Client: What is the target, and where does the binder sit on it?

Consultant: It is fibrinogen-like protein 1, possibly just one domain of it. The site is a patch of short helices and loops mixing aromatic and acidic side chains. Every structure here is modelled, and every verdict on binding is a prediction drawn from those models, with nothing measured.

Client: Here is the target sequence: METDGGGWTVIQRRQDGSVNFDRSWSEYKDGFGDLHTEYWLGNAHIHDLSSQGDYTLRIDLEDWSSLHKHALYQSFSIEDEATQFRLHVSGFSGTVEDSFSWYHDKQGFSTPDTGNVCAEISHAGWWYNQCFYANLNGVYYKGGRYSPKVKNPLGPDGIVWFTWKDSDYYSLRRVSMMIRPRTFRPHLSP

And the starting design, a 65-residue minibinder: NVEEEYKKERKKIVAAYLKQRLKLIKKYKGKDGDDLEEAYKQFQKLWLKFQKKLRKVKRKFEKKQ

The two are predicted to dock like this:
Amino acid sequence: METDGGGWTVIQRRQDGSVNFDRSWSEYKDGFGDLHTEYWLGNAHIHDLSSQGDYTLRIDLEDWSSLHKHALYQSFSIEDEATQFRLHVSGFSGTVEDSFSWYHDKQGFSTPDTGNVCAEISHAGWWYNQCFYANLNGVYYKGGRYSPKVKNPLGPDGIVWFTWKDSDYYSLRRVSMMIRPRTFRPHLSP
Amino acid sequence: NVEEEYKKERKKIVAAYLKQRLKLIKKYKGKDGDDLEEAYKQFQKLWLKFQKKLRKVKRKFEKKQ
């Protein structure tokens, strides 16, 4: 990934709804999807990378009007499976208002098959609180705005960054989550 | 400053809304028929109250700028 001087490892991508993100614990642990389109790298792999050093997280976001914004977190890691891959994220900056660290920091990961009500109604795996302020692994709704489902889940489940529209009923068009060593220096890289 | 106060007040309103919504989700999870129709009515009521609080805080912030 060549964004901001390169060296990024993409851990998640959303772009067209081609991959189903309503997945089990084991699938979120090991990774799923297609590296060329949409995917989740896998919590075990993200843990291995982010626990070996100091990592920065970048999140690129795009809406259905082609507006692009990003969030940057100077410190990012997740713990191992014994703690449900608990999230550590801090040091926010960027062109978007933070919808992630203040609400999701220190939360464990959950998937629909783990008995977590937030994961069940959101149809995704994420670091759910009560439930989310950001839901980037959510259901892909083309066109952005979407409505509550009448017959089933009682809440929003889209690809949400709440502060984008001050709503959790607006689903983004593109998302990339990527990590790199915090002290990355492109001029010194081979 | 004014922008930081706005963001802090908004976070309180959102956190309270999300907590109340989760209580409704837990109460109505697995329900059907008339109970599910009541659930949607309660979610709409909560949403409208939440949106009203967000607009009030936003207007307060805009007056201070």

The first trial is K11R/L24I. Binder Lys11 rests on target Trp102, while Leu24 has no lasting contact. Does predicted binding go up, down or stay flat?

Consultant: Up, so this becomes the running best. Arg11 still lies on Trp102, Ile24 stays uninvolved, and binder Leu22 gains target Cys118. Arginine's flat, charged tip may suit the aromatic ring, but neither substitution is tested alone.

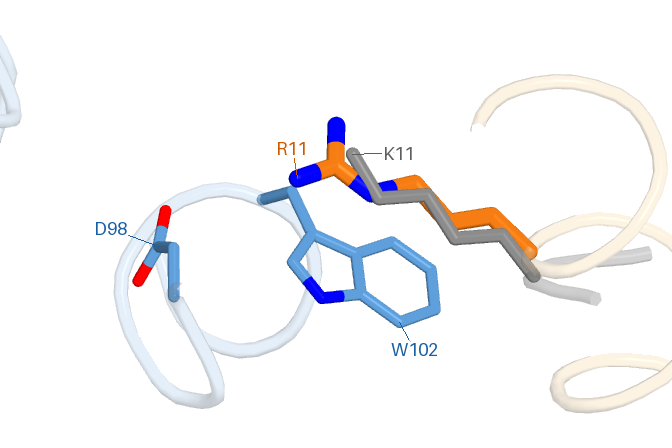
K11R beside target Asp98 and Trp102, with the old side chain gray, the new one orange and target residues blue. Dashes in these pictures mark polar contacts in a single prediction; the description keeps to bonds found in a majority of the models.

Client: Binder Leu18 leans against target Tyr103. What is your predicted verdict on L18R: a help, a hindrance or neither?

Consultant: A major hindrance. No reliable binding pose emerges, so there are no contacts to read. Perhaps a long, charged side chain is hard to accommodate here in this version of the binder.

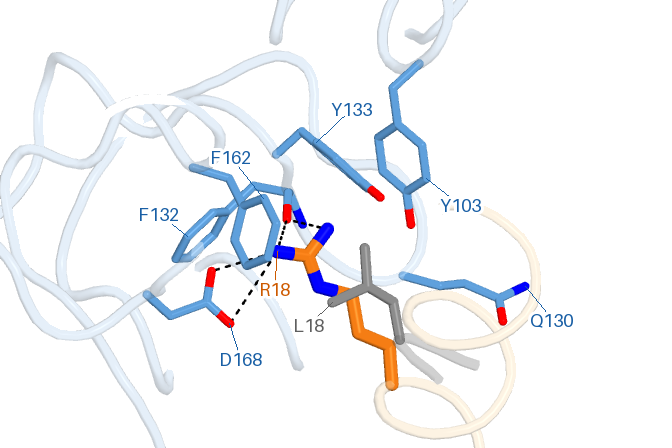
L18R with target Tyr103, Phe132, Tyr133 and Asp168.

Client: L18R/K29H changes that leucine along with binder Lys29, which touches target Val117 and forms a salt bridge with Glu120. Rate the prediction: helps, hurts or neutral?

Consultant: Hurts, badly. Arg18 reaches the target's Phe132 backbone, Tyr133 and Asp168, but leaves Tyr103. His29 keeps Val117 and hydrogen-bonds to Glu120, while binder Leu22 loses Cys118. The new polar contacts apparently cannot repay the lost packing and salt bridge.

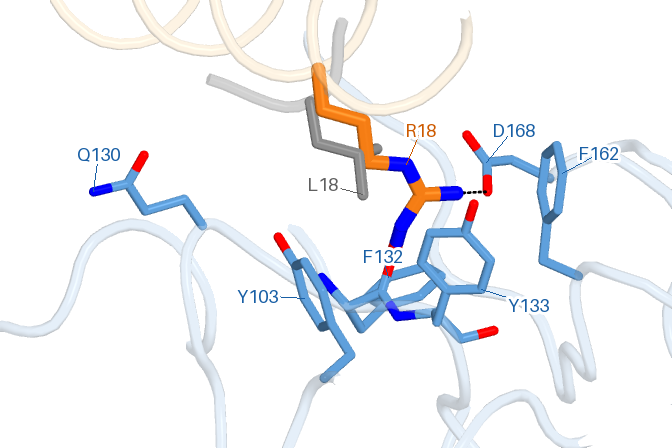
L18R near target Tyr103, Phe132, Tyr133 and Asp168.

Client: Does L18Q, again replacing the leucine on target Tyr103, improve or worsen modelled binding?

Consultant: Worsens it. Gln18 hydrogen-bonds to the target's Phe132 backbone, but the Tyr103 contact goes, as does binder Leu22's contact with Cys118. That suggests the packing is worth more than this hydrogen bond.

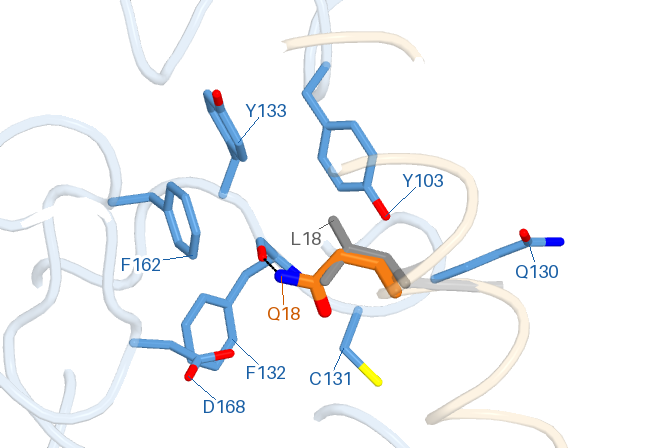
L18Q with target Tyr103, Cys131 and Phe132.

Client: In R11E/A15K/K29Y, binder Arg11 starts on target Trp102, Ala15 has no steady partner, and Lys29 meets Val117 and Glu120. Is predicted binding better afterwards, or not?

Consultant: No, it's worse. Glu11 and Lys15 both touch Trp102. Tyr29 contacts target Val117 and Ile121 and hydrogen-bonds to Glu120, while binder Leu22 loses Cys118. Giving up two positive charges near an acidic surface could be the cost, though the substitutions cannot be separated.

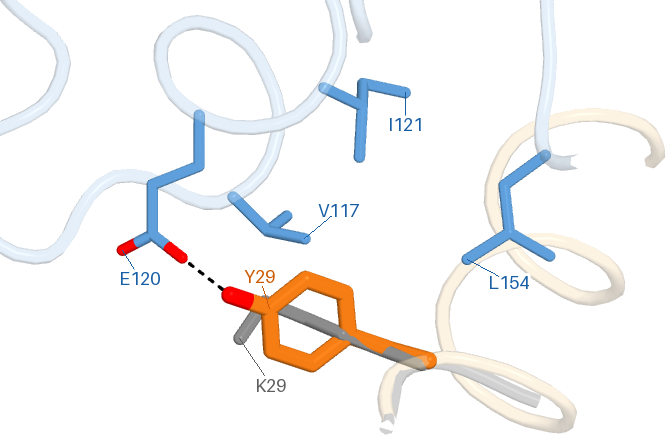
K29Y among target Val117, Glu120, Ile121 and Leu154.

Client: Take R10K/Y28R. Binder Arg10 pairs with target Glu97, and Tyr28 only grazes Leu154. Up, down or flat in the prediction?

Consultant: Down. Lys10 forms salt bridges with both target Glu97 and Asp166, and Arg28 still only grazes Leu154. These contacts don't explain the decline.

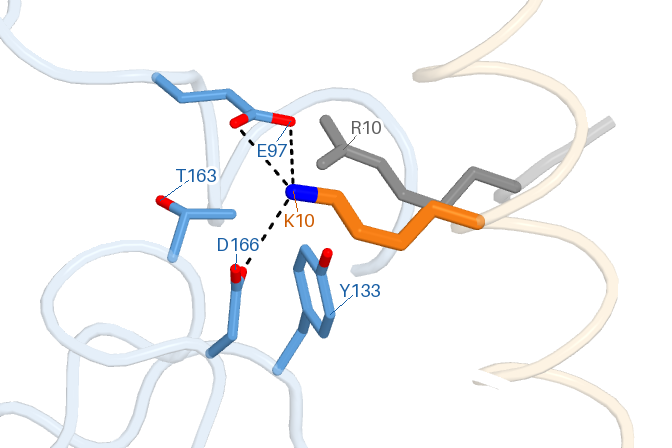
R10K with target Glu97, Tyr133, Thr163 and Asp166.

Client: And R10K alone, replacing that partner of target Glu97: a predicted help, hindrance or neither?

Consultant: Neither, really, so the running best stands. Lys10 again bridges Glu97 and Asp166, so either positive residue seems to serve. This points to Y28R, at least in that pairing, as the previous trial's problem.

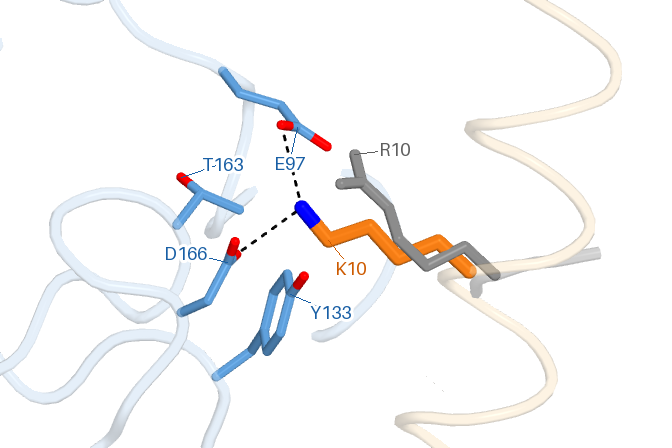
R10K near target Glu97 and Asp166.

Client: How does the model rate R10Y/R11A/V14I? Binder Arg10 pairs with target Glu97, Arg11 lies on Trp102, and Val14 touches Trp102 and Tyr133.

Consultant: It hurts greatly. Tyr10 hydrogen-bonds to target Asp166 but abandons Glu97. Ala11 still touches Trp102, and Ile14 adds target Phe162. Elsewhere, binder Lys58 pairs with Asp166 and Leu22 loses Cys118. Removing both arginines is a plausible cause, though extra bulk at 14 could contribute.

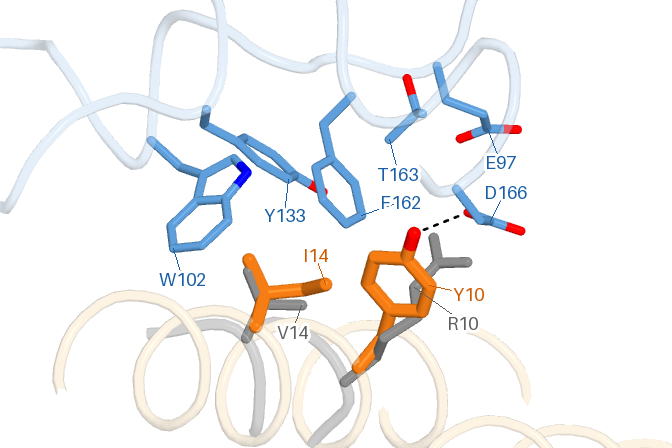
R10Y and V14I with target Glu97, Trp102, Tyr133, Phe162 and Asp166.

Client: For R10K/Y17F/W47E, binder Arg10 has its bridge to target Glu97, Tyr17 has no regular contact, and Trp47 now just brushes Asp166. Is binding expected to improve or worsen?

Consultant: To improve, and all three carry into the running best. Lys10 bridges Glu97 and Asp166, while Phe17 and Glu47 make no steady contact. Since R10K alone is neutral, the gain probably involves the other substitutions or the combination, for reasons the contacts don't reveal.

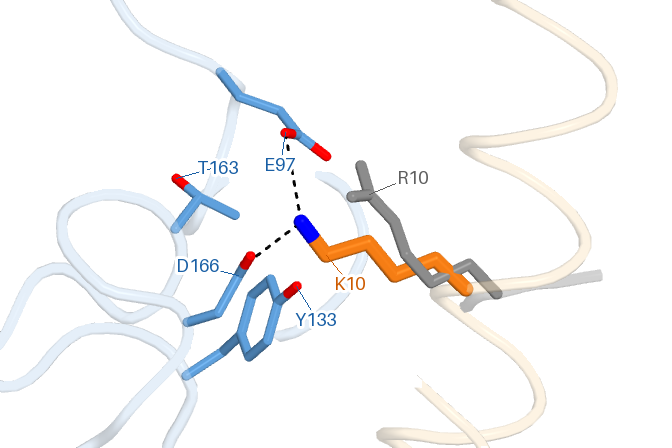
R10K beside target Glu97, Thr163 and Asp166.

Client: K10I/L22K replaces the binder lysine between target Glu97 and Asp166, and the leucine against Cys118 and Gln130. Is modelled binding better, or not?

Consultant: No, far worse, and the model cannot place the binder with confidence. Isoleucine cannot form salt bridges, and lysine brings charge to a packing position. Either could be responsible.

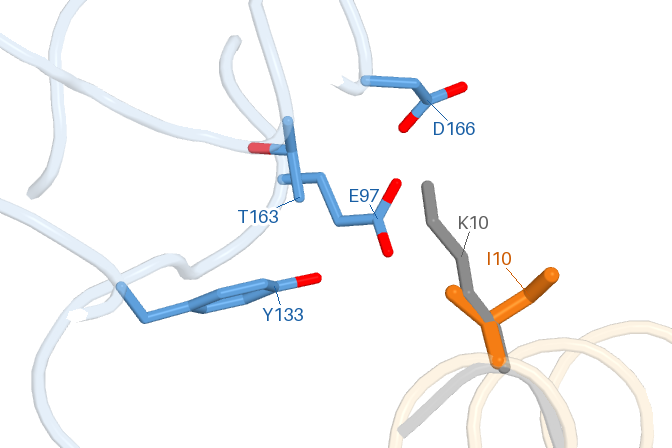
K10I, with the variant overlaid on the earlier design's pose, near target Glu97 and Asp166.

Client: In L18I/Y28W/F50I, binder Leu18 starts against target Tyr103, Tyr28 skims Leu154, and Phe50 rests on Phe162. Which way does predicted binding move?

Consultant: Down. Ile18 keeps Tyr103 and Trp28 still skims Leu154, but Ile50 loses Phe162. Binder Phe43 gains target Pro153, while Lys26 loses Val117. The missing aromatic contact is a reasonable suspect, though it isn't isolated.

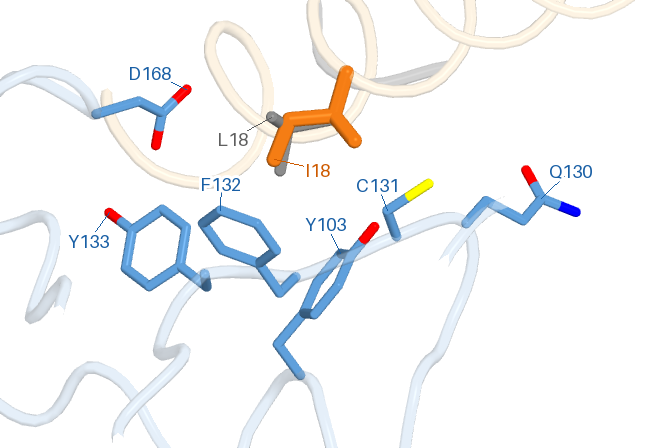
L18I with target Tyr103, Gln130, Phe132 and Tyr133.

Client: What is the computed verdict on K29R/L36K/Q51A? Binder Lys29 meets target Val117 and Glu120, Leu36 covers Pro153 and Leu154, and Gln51 lightly touches Asp166.

Consultant: A large hindrance. Arg29 keeps both partners and adds a hydrogen bond to the target's Gly115 backbone. Lys36 and Ala51 have no steady contacts, and binder Leu22 loses Cys118. Uncovering the nonpolar Pro153 and Leu154 may be the main cost.

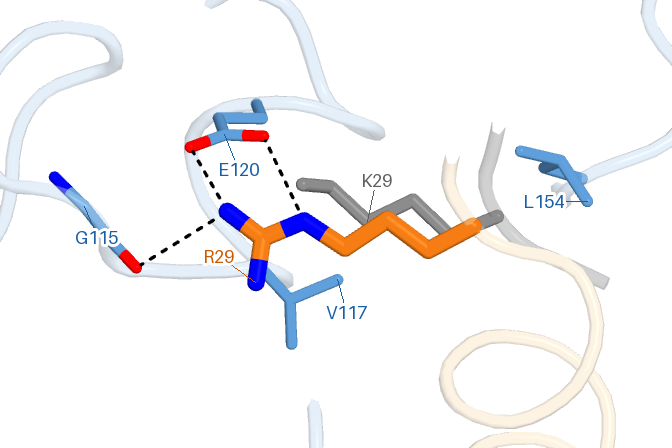
K29R among target Gly115, Val117 and Glu120.

Client: Rate K10T/R11F/F43K, where binder Lys10 bridges target Glu97 and Asp166, Arg11 lies on Trp102, and Phe43 presses on Leu154.

Consultant: It is predicted to hurt severely. Thr10 loses both bridges, Phe11 stays on Trp102, and Lys43 trades packing for hydrogen bonds to the Pro153 and Leu154 backbone. Lost charge pairing and lost nonpolar cover probably share the blame.

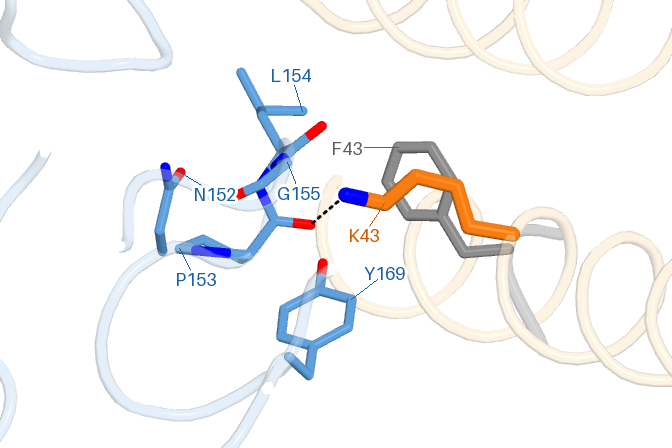
F43K by target Asn152, Pro153, Leu154 and Tyr169.

Client: Binder Val14 sits against target Tyr133. Does V14S improve or worsen predicted binding?

Consultant: Improves it, and it joins the running best. Ser14 keeps that contact and adds a hydrogen bond to Tyr133, although binder Leu36 loses Pro153. A small hydroxyl side chain seems to suit the space beside the tyrosine.

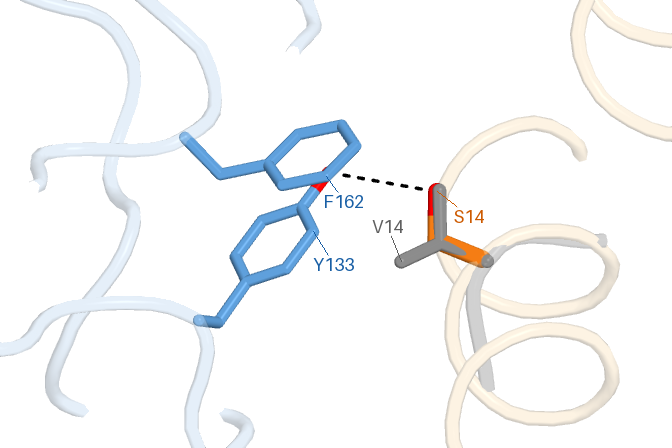
V14S next to target Tyr133 and Phe162.

Client: On this running best, binder Leu18 still contacts target Tyr103. Is predicted binding better after L18R, or not?

Consultant: Not better; about unchanged, so leucine stays. Arg18 now keeps Tyr103 while reaching target Tyr133, the Phe132 backbone and Asp168. Binder Leu22 loses Cys118, and Gln51 loses its hydrogen bond to the Asp166 backbone. The earlier penalty evidently depends on context. The smaller Ser14, one helical turn away, may make room, but positions 10, 17 and 47 have changed too.

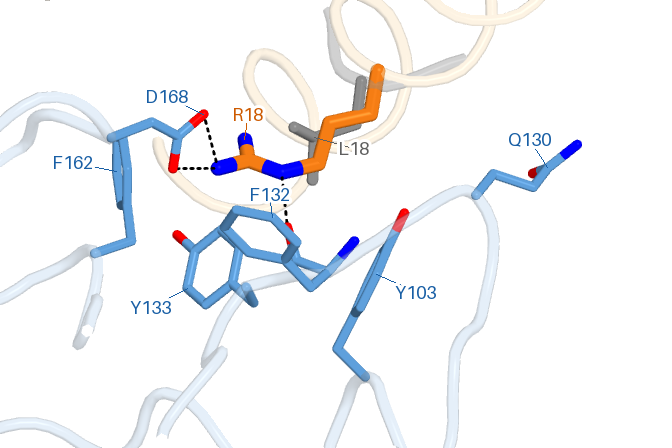
L18R among target Tyr103, Phe132, Tyr133 and Asp168.

Client: L36M replaces a binder leucine touching target Leu154. Up, down or flat in the model?

Consultant: Flat, and it isn't kept. Met36 touches both target Pro153 and Leu154. Either nonpolar side chain appears adequate here.

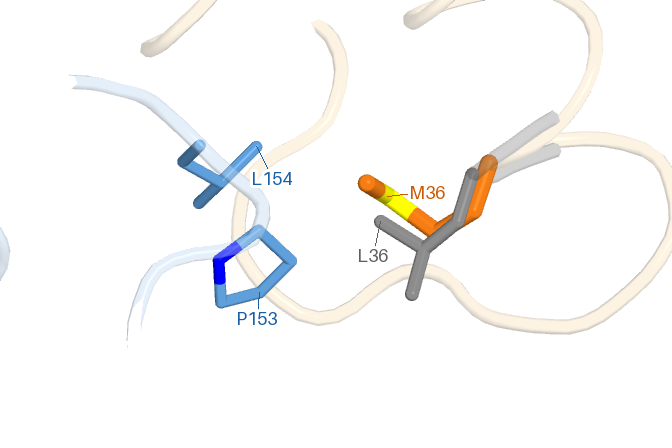
L36M with target Pro153 and Leu154.

Client: In L18R/Q44E/K49E, binder Leu18 starts on target Tyr103, while Gln44 and Lys49 lack steady partners. A predicted help, hindrance or neither?

Consultant: Neither, so the running best holds. Arg18 packs against target Tyr103, Tyr133 and Phe162, hydrogen-bonds to the Phe132 backbone and pairs with Asp168. Neither glutamate engages the target. Binder Leu36 regains Pro153, but Ser14 and Gln51 lose their hydrogen bonds, so gains and losses may cancel.

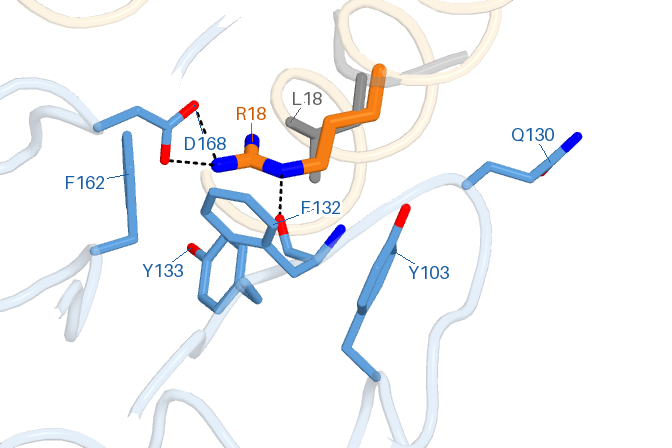
L18R with target Tyr103, Tyr133, Phe162 and Asp168.

Client: Which design is best overall?

Consultant: The one carrying R10K/K11R/V14S/Y17F/L24I/W47E. Its predicted binding is far better than the start's, and its interface is modelled with confidence. Its sequence is: NVEEEYKKEKRKISAAFLKQRLKIIKKYKGKDGDDLEEAYKQFQKLELKFQKKLRKVKRKFEKKQ

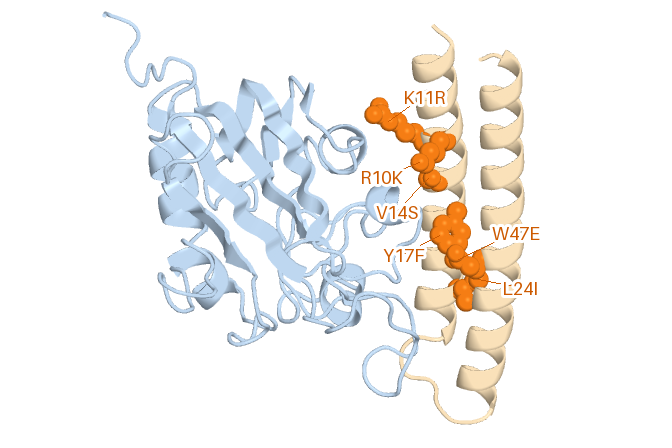
The whole final complex, with the target pale blue, the binder pale orange and side chains that differ from the start as orange spheres.

Client: So what does this target want from a binder?

Consultant: The predictions favor positive side chains facing its acids: lysine or arginine at binder position 10 for target Glu97 and Asp166, Arg21 for Asp168, and Lys29 for Glu120. Along the first helix, they also favor Arg11 on target Trp102 and a small, hydrogen-bonding Ser14 at Tyr133.

Packing carries the rest: binder Leu18 on target Tyr103, Leu22 on Cys118 and Gln130, Phe50 on Phe162, and Ile25, Phe43 and leucine or methionine at 36 around Leu154. Positions 21 and 25 are never varied, and several others change only in groups, so those preferences are less certain.

The predictions argue against removing the charge at 10, putting lysine at 22, 36 or 43, or trading away the Tyr103 contact for polar ones. Arginine at 18 is tolerated only in the later background, and even there its extra contacts bring no predicted gain.